Designing a minibinder against a bS18 alanine N-acetyltransferase

This site asks a small protein to satisfy an exposed strand's backbone, cover greasy side chains and accommodate both acidic and basic neighbours, all at once. The target is the [ribosomal protein bS18]-alanine N-acetyltransferase from Methylococcales, possibly just one domain of it, and the binder has 65 residues. Every structure and binding effect here comes from a computer model rather than from measurement.

Target sequence: METTDIDAVLALEQTVYKYPWTRGILVDCMIVPGYTCWVCEDEHDVFGYAILAVGIDEAHIMNLCVSPDAQGAGWGARLLDKIIATAREKKIVDTLLLEVRKTNKPAIALYKKYGFKKIGERKAYYPSENGREDAVMFALPVS

Starting binder: NPHRLHMYEFVFNLRSGIRIRIMARITDAQGERLLRELRRALPDMGPADVEVWRDGELLKTVQMN

Computed backbone of the complex, before any changes:
Amino acid sequence: METTDIDAVLALEQTVYKYPWTRGILVDCMIVPGYTCWVCEDEHDVFGYAILAVGIDEAHIMNLCVSPDAQGAGWGARLLDKIIATAREKKIVDTLLLEVRKTNKPAIALYKKYGFKKIGERKAYYPSENGREDAVMFALPVS
Amino acid sequence: NPHRLHMYEFVFNLRSGIRIRIMARITDAQGERLLRELRRALPDMGPADVEVWRDGELLKTVQMN
């Protein structure tokens, strides 16, 4: 992962989220072995990215972010569909995991449409305007 | 050394002009497996070719149909 990719990912994330990840968090996710980073771009603009942490039996979608214009073109669903298809290779993992803000209704609806099932919550996981916000945890069997 | 990790990058050049770059620090064996699965997973997006990069060097370009 190049430094300029991190800058472009941060810029995109700041257009989408009130509380984007810090540079340090993104650097850690991108240089630690077992991470797979997806970057979607046209010409010179990054319009989408995803970070997948691959373990022994499970992979974790750490983030999935697309610009508002790309969301209107269905790129969120397209990217998720390809991540799931990739994970279904028998030798990668058995389960995909993700966390999402409890209040992110569009993302929750998308994940449920793809067959993700709620498996729990993480209290105060995300930063929020009034402190911290809970995350809902989802799992999808892919074996 | 089959356990050595390399910085792999797979660049899918779509006919629309969109590029999808996938980067992972993985072994050569994992790189071959990942390329195979990515080729299966991405053909409906219309890629023209896939470039495989390893530690900053272009290893090969595979044509997609």

At the outset, the binder's second strand pairs with the target through backbone hydrogen bonds, from binder R19, R21 and M23 to target E41, V39 and C37 respectively. The binder's helix lies against target W75, K82 and E89. All substitutions are in the binder, and each mutant is built on the best design so far, called the parent, and compared with it.

The first mutant combines R19V and D44E. Binder R19 makes a salt bridge as well as a backbone hydrogen bond with target E41, and binder D44 forms a salt bridge with target K82. Predicted binding is weaker, and the model finds no reliable placement for the binder. Valine cannot pair with an acid, and glutamate moves the charge at position 44 farther out, but the two effects cannot be separated here.

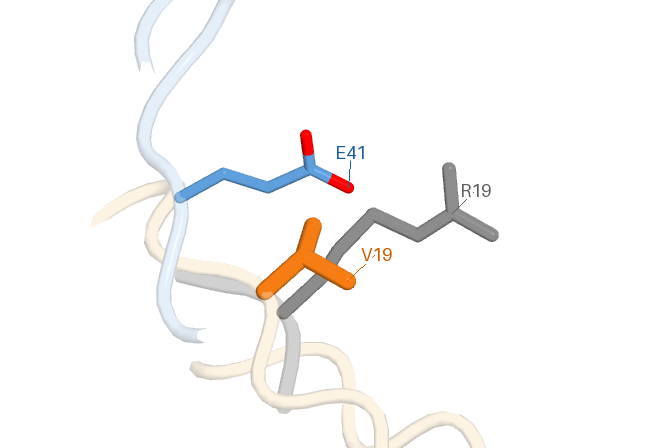
R19V beside target E41, with the old side chain in gray, the new one in orange and target residues in blue. The close-ups each come from a single predicted structure, whose polar contacts are dashed; the text counts only contacts that most of the models share.

R19F changes only the arginine that pairs with target E41. Again, predicted binding weakens. With no trustworthy pose to inspect, we can only infer that an uncharged aromatic ring is a poor substitute beside a carboxylate.

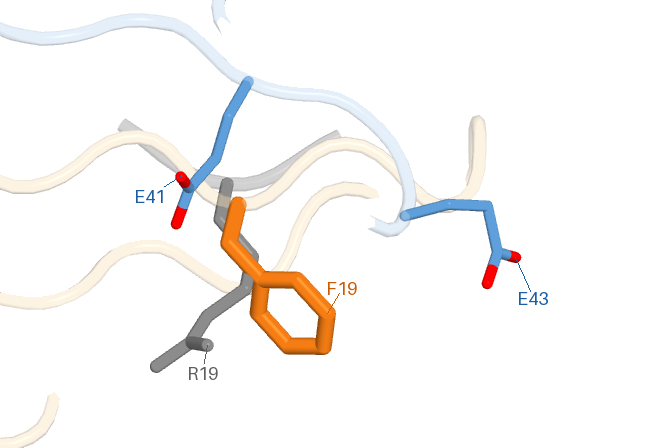
R19F laid onto the parent's pose, with target E41 and E43.

R19H offers target E41 a polar ring in place of the same arginine. The result is weaker predicted binding, and the pose remains uncertain. Histidine can form hydrogen bonds, but it is shorter and mostly neutral at physiological pH, so it probably cannot replace the salt bridge. The starting design stays the parent.

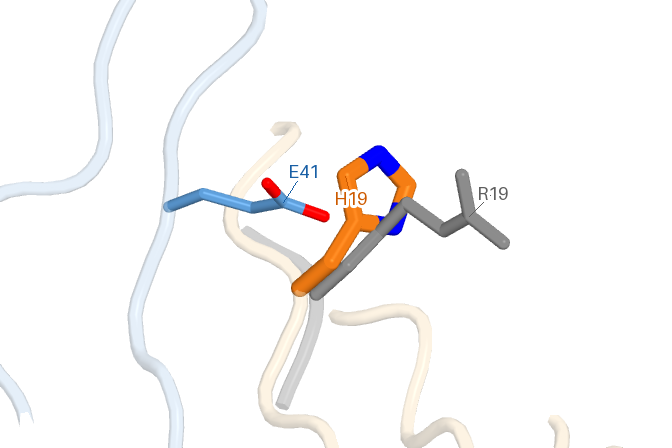
R19H near target E41.

E37F alters the binder's helix, where E37 rests against target E89 and brings two negative charges together. Predicted binding is stronger, and this mutant becomes the parent. F37 lies across target A85, T86 and E89, while binder R40 gains a salt bridge to that same E89. Relief of charge repulsion is a likely reason, perhaps helped by the broader contact.

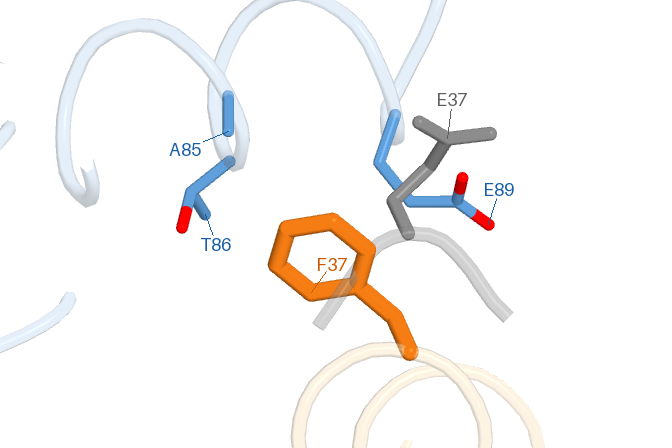
E37F with target A85, T86 and E89.

The next mutant pairs L14F with M45L. Binder L14, on the first strand, has no consistent contact with the target, whereas M45, on the helix, touches target W75 and R78. Together they make predicted binding much stronger, and both are carried forward. F14 also makes no lasting contact, L45 meets target W75 and K82, and binder L42 now reaches target W38. The helix may be better seated, though this mutant alone cannot apportion the credit.

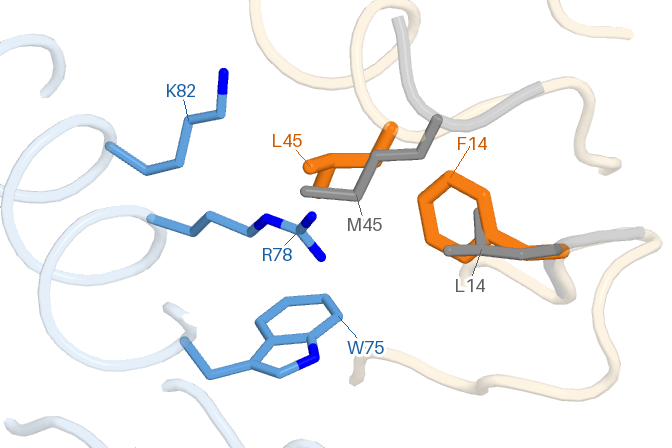
M45L and L14F, with target W75, R78 and K82.

R25Y and L42F introduce two aromatic rings. In the parent, R25 touches target I31, and L42 sits against target W38 and K82. Predicted binding becomes much weaker. Y25 adds target P33 to its neighbours and F42 keeps leucine's partners, but binder M7, I18 and I20 lose touch with target M30, F47 and W38 respectively. Either ring might be shifting the binder, so a local gain can accompany a wider loss.

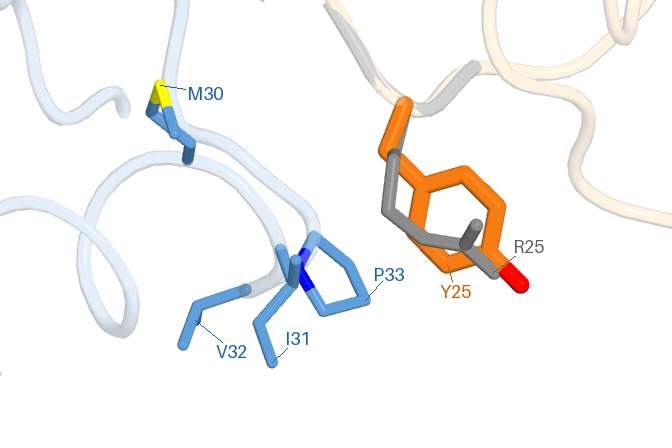
R25Y with target M30, I31, V32 and P33.

I20T and L42Q make two hydrophobic positions polar. Binder I20 contacts target W38, C40 and W75, and binder L42 shares W38 while also touching target K82. The prediction is for much weaker binding, with no dependable pose. Polar groups are costly to bury without hydrogen-bond partners, which could explain the loss, although neither substitution is tested alone.

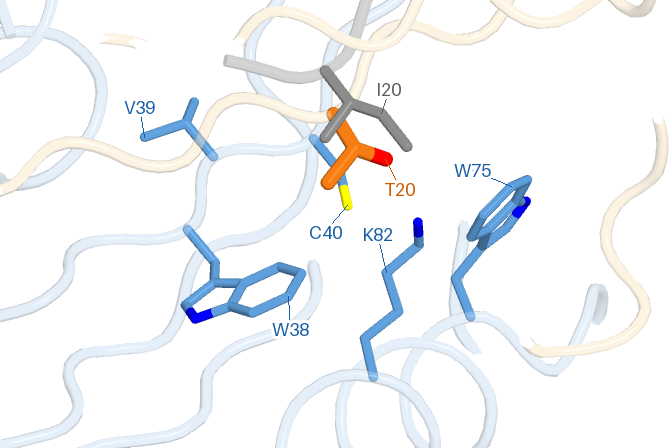
I20T with target W38, V39, C40, W75 and K82.

L45M restores methionine where the parent's leucine touches target W75 and K82, leaving F14 in place. Predicted binding is far weaker. M45 has the same two partners, yet binder M7, I20 and L42 lose their respective contacts with target M30, C40 and W38. Leucine therefore matters in its own right, perhaps because its branched, less flexible side chain steadies the surrounding packing.

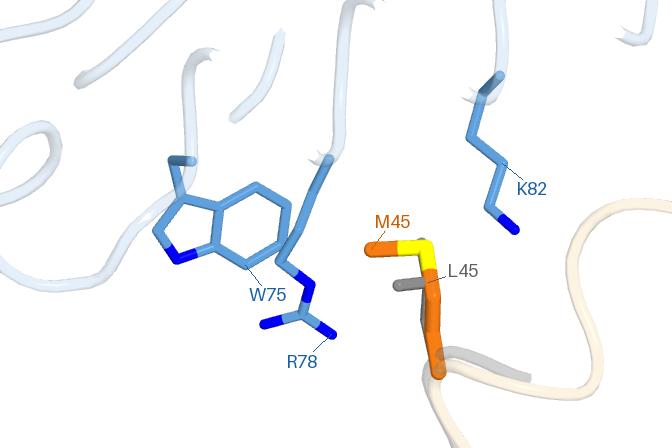
L45M with target W75, R78 and K82.

F37E puts glutamate back where the ring covers target A85, T86 and E89. This gives weaker predicted binding. E37 lies against target E89 and K90, while binder I20 and L45 both part from target W75, and I20 from target W38 too. An acid beside E89 seems unfavorable even with a lysine nearby.

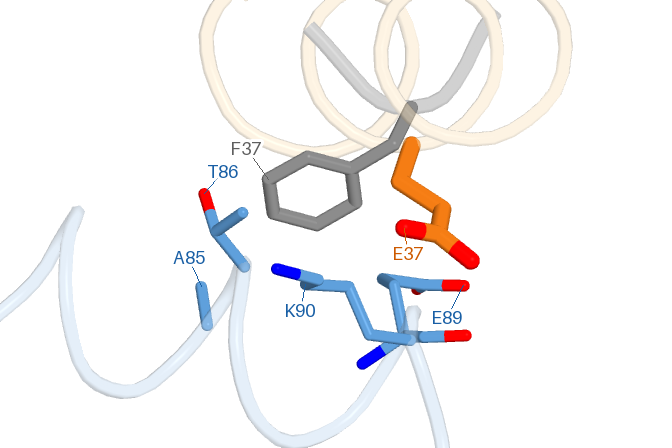
F37E with target A85, T86, E89 and K90.

A24K and F37Q come together. Binder A24 only grazes target Y35 and T36, and F37 rests on target A85, T86 and E89. Predicted binding is much weaker for the pair. K24 hydrogen-bonds to target T36 but approaches the like charge of target K90, and Q37 hydrogen-bonds to the backbone of target E89. Binder I20 and L45 again lose target W75. The new hydrogen bonds apparently do not offset the costs, but the blame cannot yet be assigned.

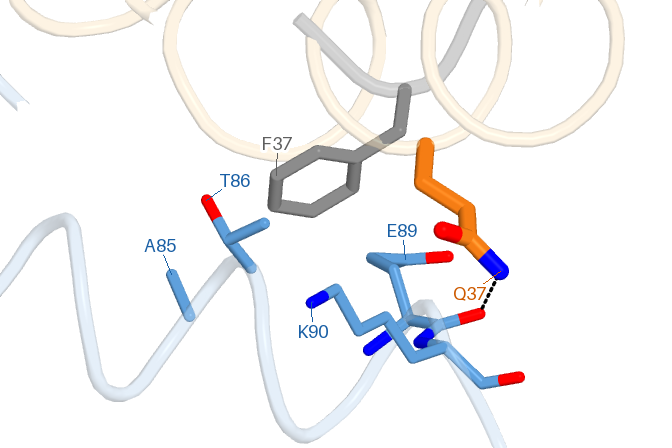
F37Q with target A85, T86, E89 and K90.

A24K by itself replaces the small alanine beside target Y35 and T36 while keeping F37. Here too predicted binding is far weaker, and no convincing pose emerges. Lysine is thus enough to cause a large loss, plausibly through crowding or repulsion from target K90. The effect of glutamine at position 37 remains unknown.

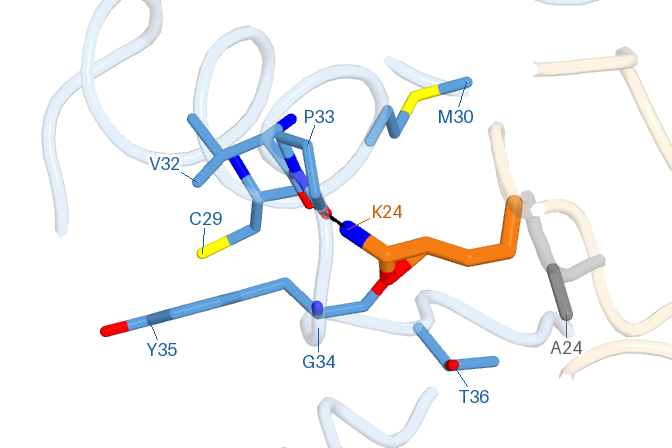
A24K with target C29, M30 and V32 through T36.

R19I puts a branched hydrophobic residue, well suited to strands, in place of the arginine that lies along target E41 and pairs with its charge. Much weaker binding is predicted. I19 keeps the backbone hydrogen bond and still touches E41, but the salt bridge is gone. Binder I20 also loses target W38 and W75, and binder M23 loses target V39. Every replacement tried here lacks arginine's reach and charge, which may be what they are missing.

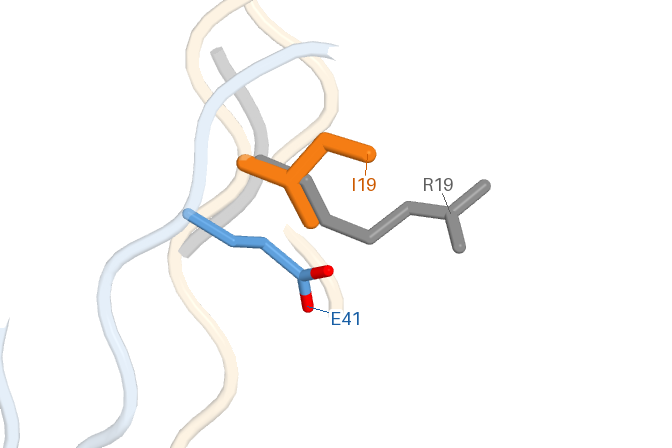
R19I near target E41, with the parent laid onto the mutant's pose.

I22V trims one carbon from a binder side chain that rests on target W38. Predicted binding turns out far weaker. V22 still touches the tryptophan, but binder I20 and L42 no longer do, and binder M7 loses target M30. These side chains probably pack as a unit, so a small gap can unsettle several contacts.

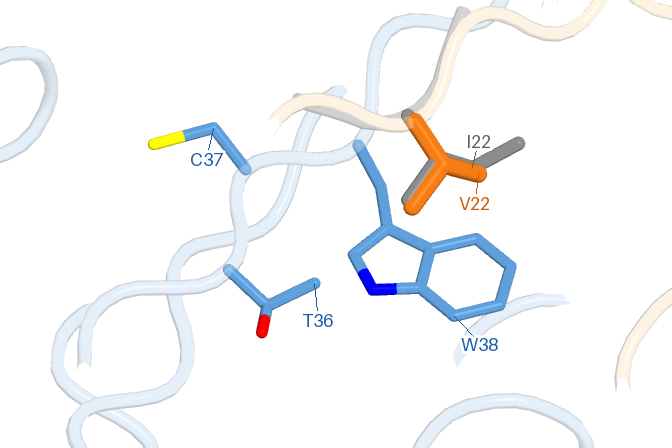
I22V with target T36, C37 and W38.

F37N exchanges the ring on target A85, T86 and E89 for a short, neutral amide. Predicted binding is stronger, making this the new parent. N37 hydrogen-bonds to the backbone of target T86, E89 and K90, and binder A24 and L38 settle against target T36 and T86 respectively. Binder R40 gives up its salt bridge to target E89, and binder I20 its contact with target W38. Like phenylalanine, asparagine avoids the repulsion that glutamate brings, and it probably gains further by satisfying backbone groups at the end of the target's helix.

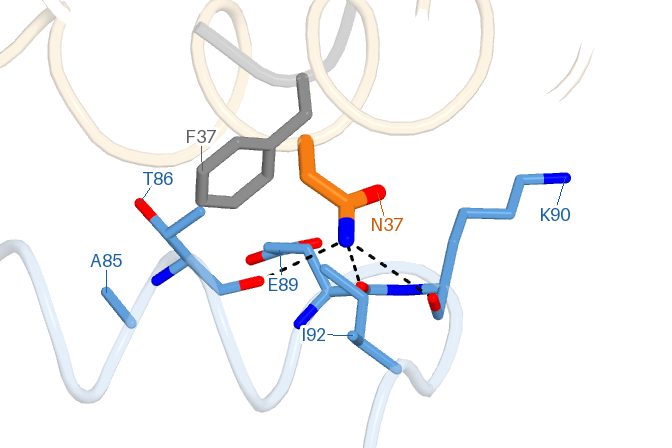
F37N with target A85, T86, E89, K90 and I92.

L45M is now tried alongside N37, in a parent whose L45 touches target K82. Once more, predicted binding is much weaker. M45 contacts target W75 instead, binder N37 loses its hydrogen bond to the backbone of target K90, and binder L38 leaves target T86. The preference for leucine holds in both backgrounds, possibly because it influences how the whole helix sits.

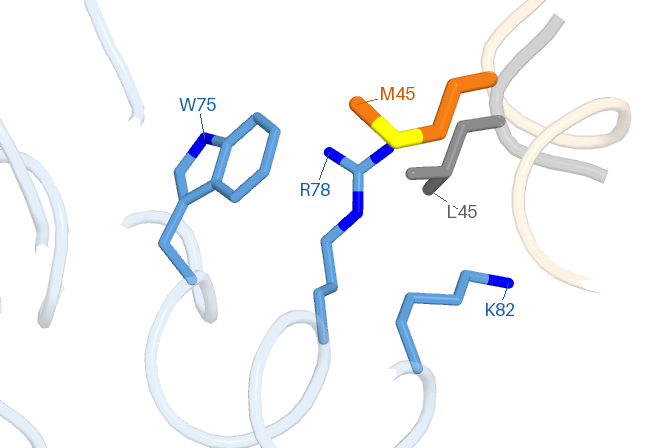
L45M in the N37 background, with target W75, R78 and K82.

F14L reverses the substitution on the binder's first strand, where F14 has no persistent target contact. Predicted binding is much weaker, so the parent stands. L14 likewise stays clear of the target, yet binder N37 loses its hydrogen bonds to the backbone of target E89 and K90. Direct contacts do not explain this result, though phenylalanine may support the binder's own fold.

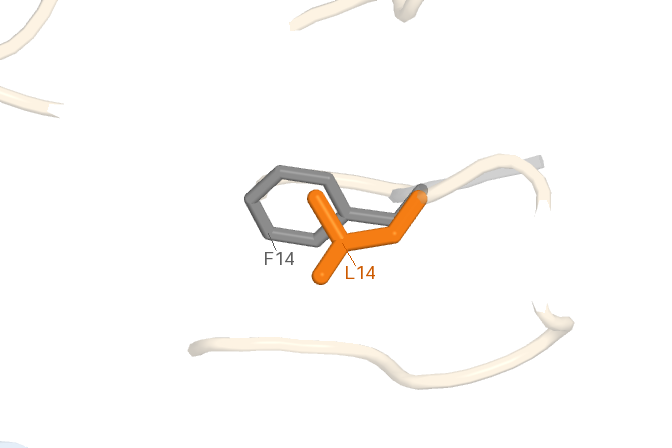
F14L, with no target residue close enough to be drawn.

The best design overall carries L14F, E37N and M45L. Its predicted binding is much stronger than that of the start, and the model is confident of its interface.

Final binder: NPHRLHMYEFVFNFRSGIRIRIMARITDAQGERLLRNLRRALPDLGPADVEVWRDGELLKTVQMN

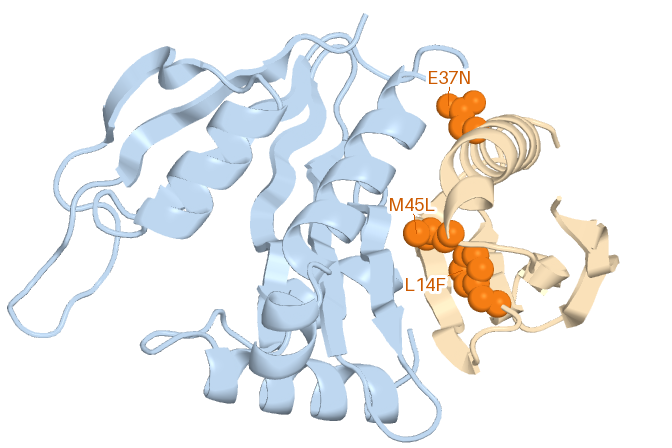
The final complex, with the target in pale blue, the binder in pale orange and side chains that differ from the start as orange spheres.

For this target, the predictions favor a binder strand that pairs with target C37, V39 and E41 through the backbone of binder M23, R21 and R19. Arginine outperforms every alternative tried at position 19, although its salt bridge is not evident in the final model. Binder R21, never varied, forms salt bridges with target D5 and E41.

Around target W38, W75 and K82, the predictions favor closely fitted aliphatic side chains: isoleucine rather than valine at binder position 22, and leucine rather than methionine at 45. Binder I20 and L42 appear worth keeping too, though they were changed only in double mutants. Against target T86, E89 and K90, the preferred residue at binder position 37 is asparagine, which can bond to the backbone, followed by phenylalanine. Away from the interface, F14 is favored over leucine.

The predictions argue against an acid at binder position 37, lysine in place of the small A24, and making positions 20 and 42 polar together or 25 and 42 aromatic together. New contacts seem worth little when they disturb the packing around the target's two tryptophans.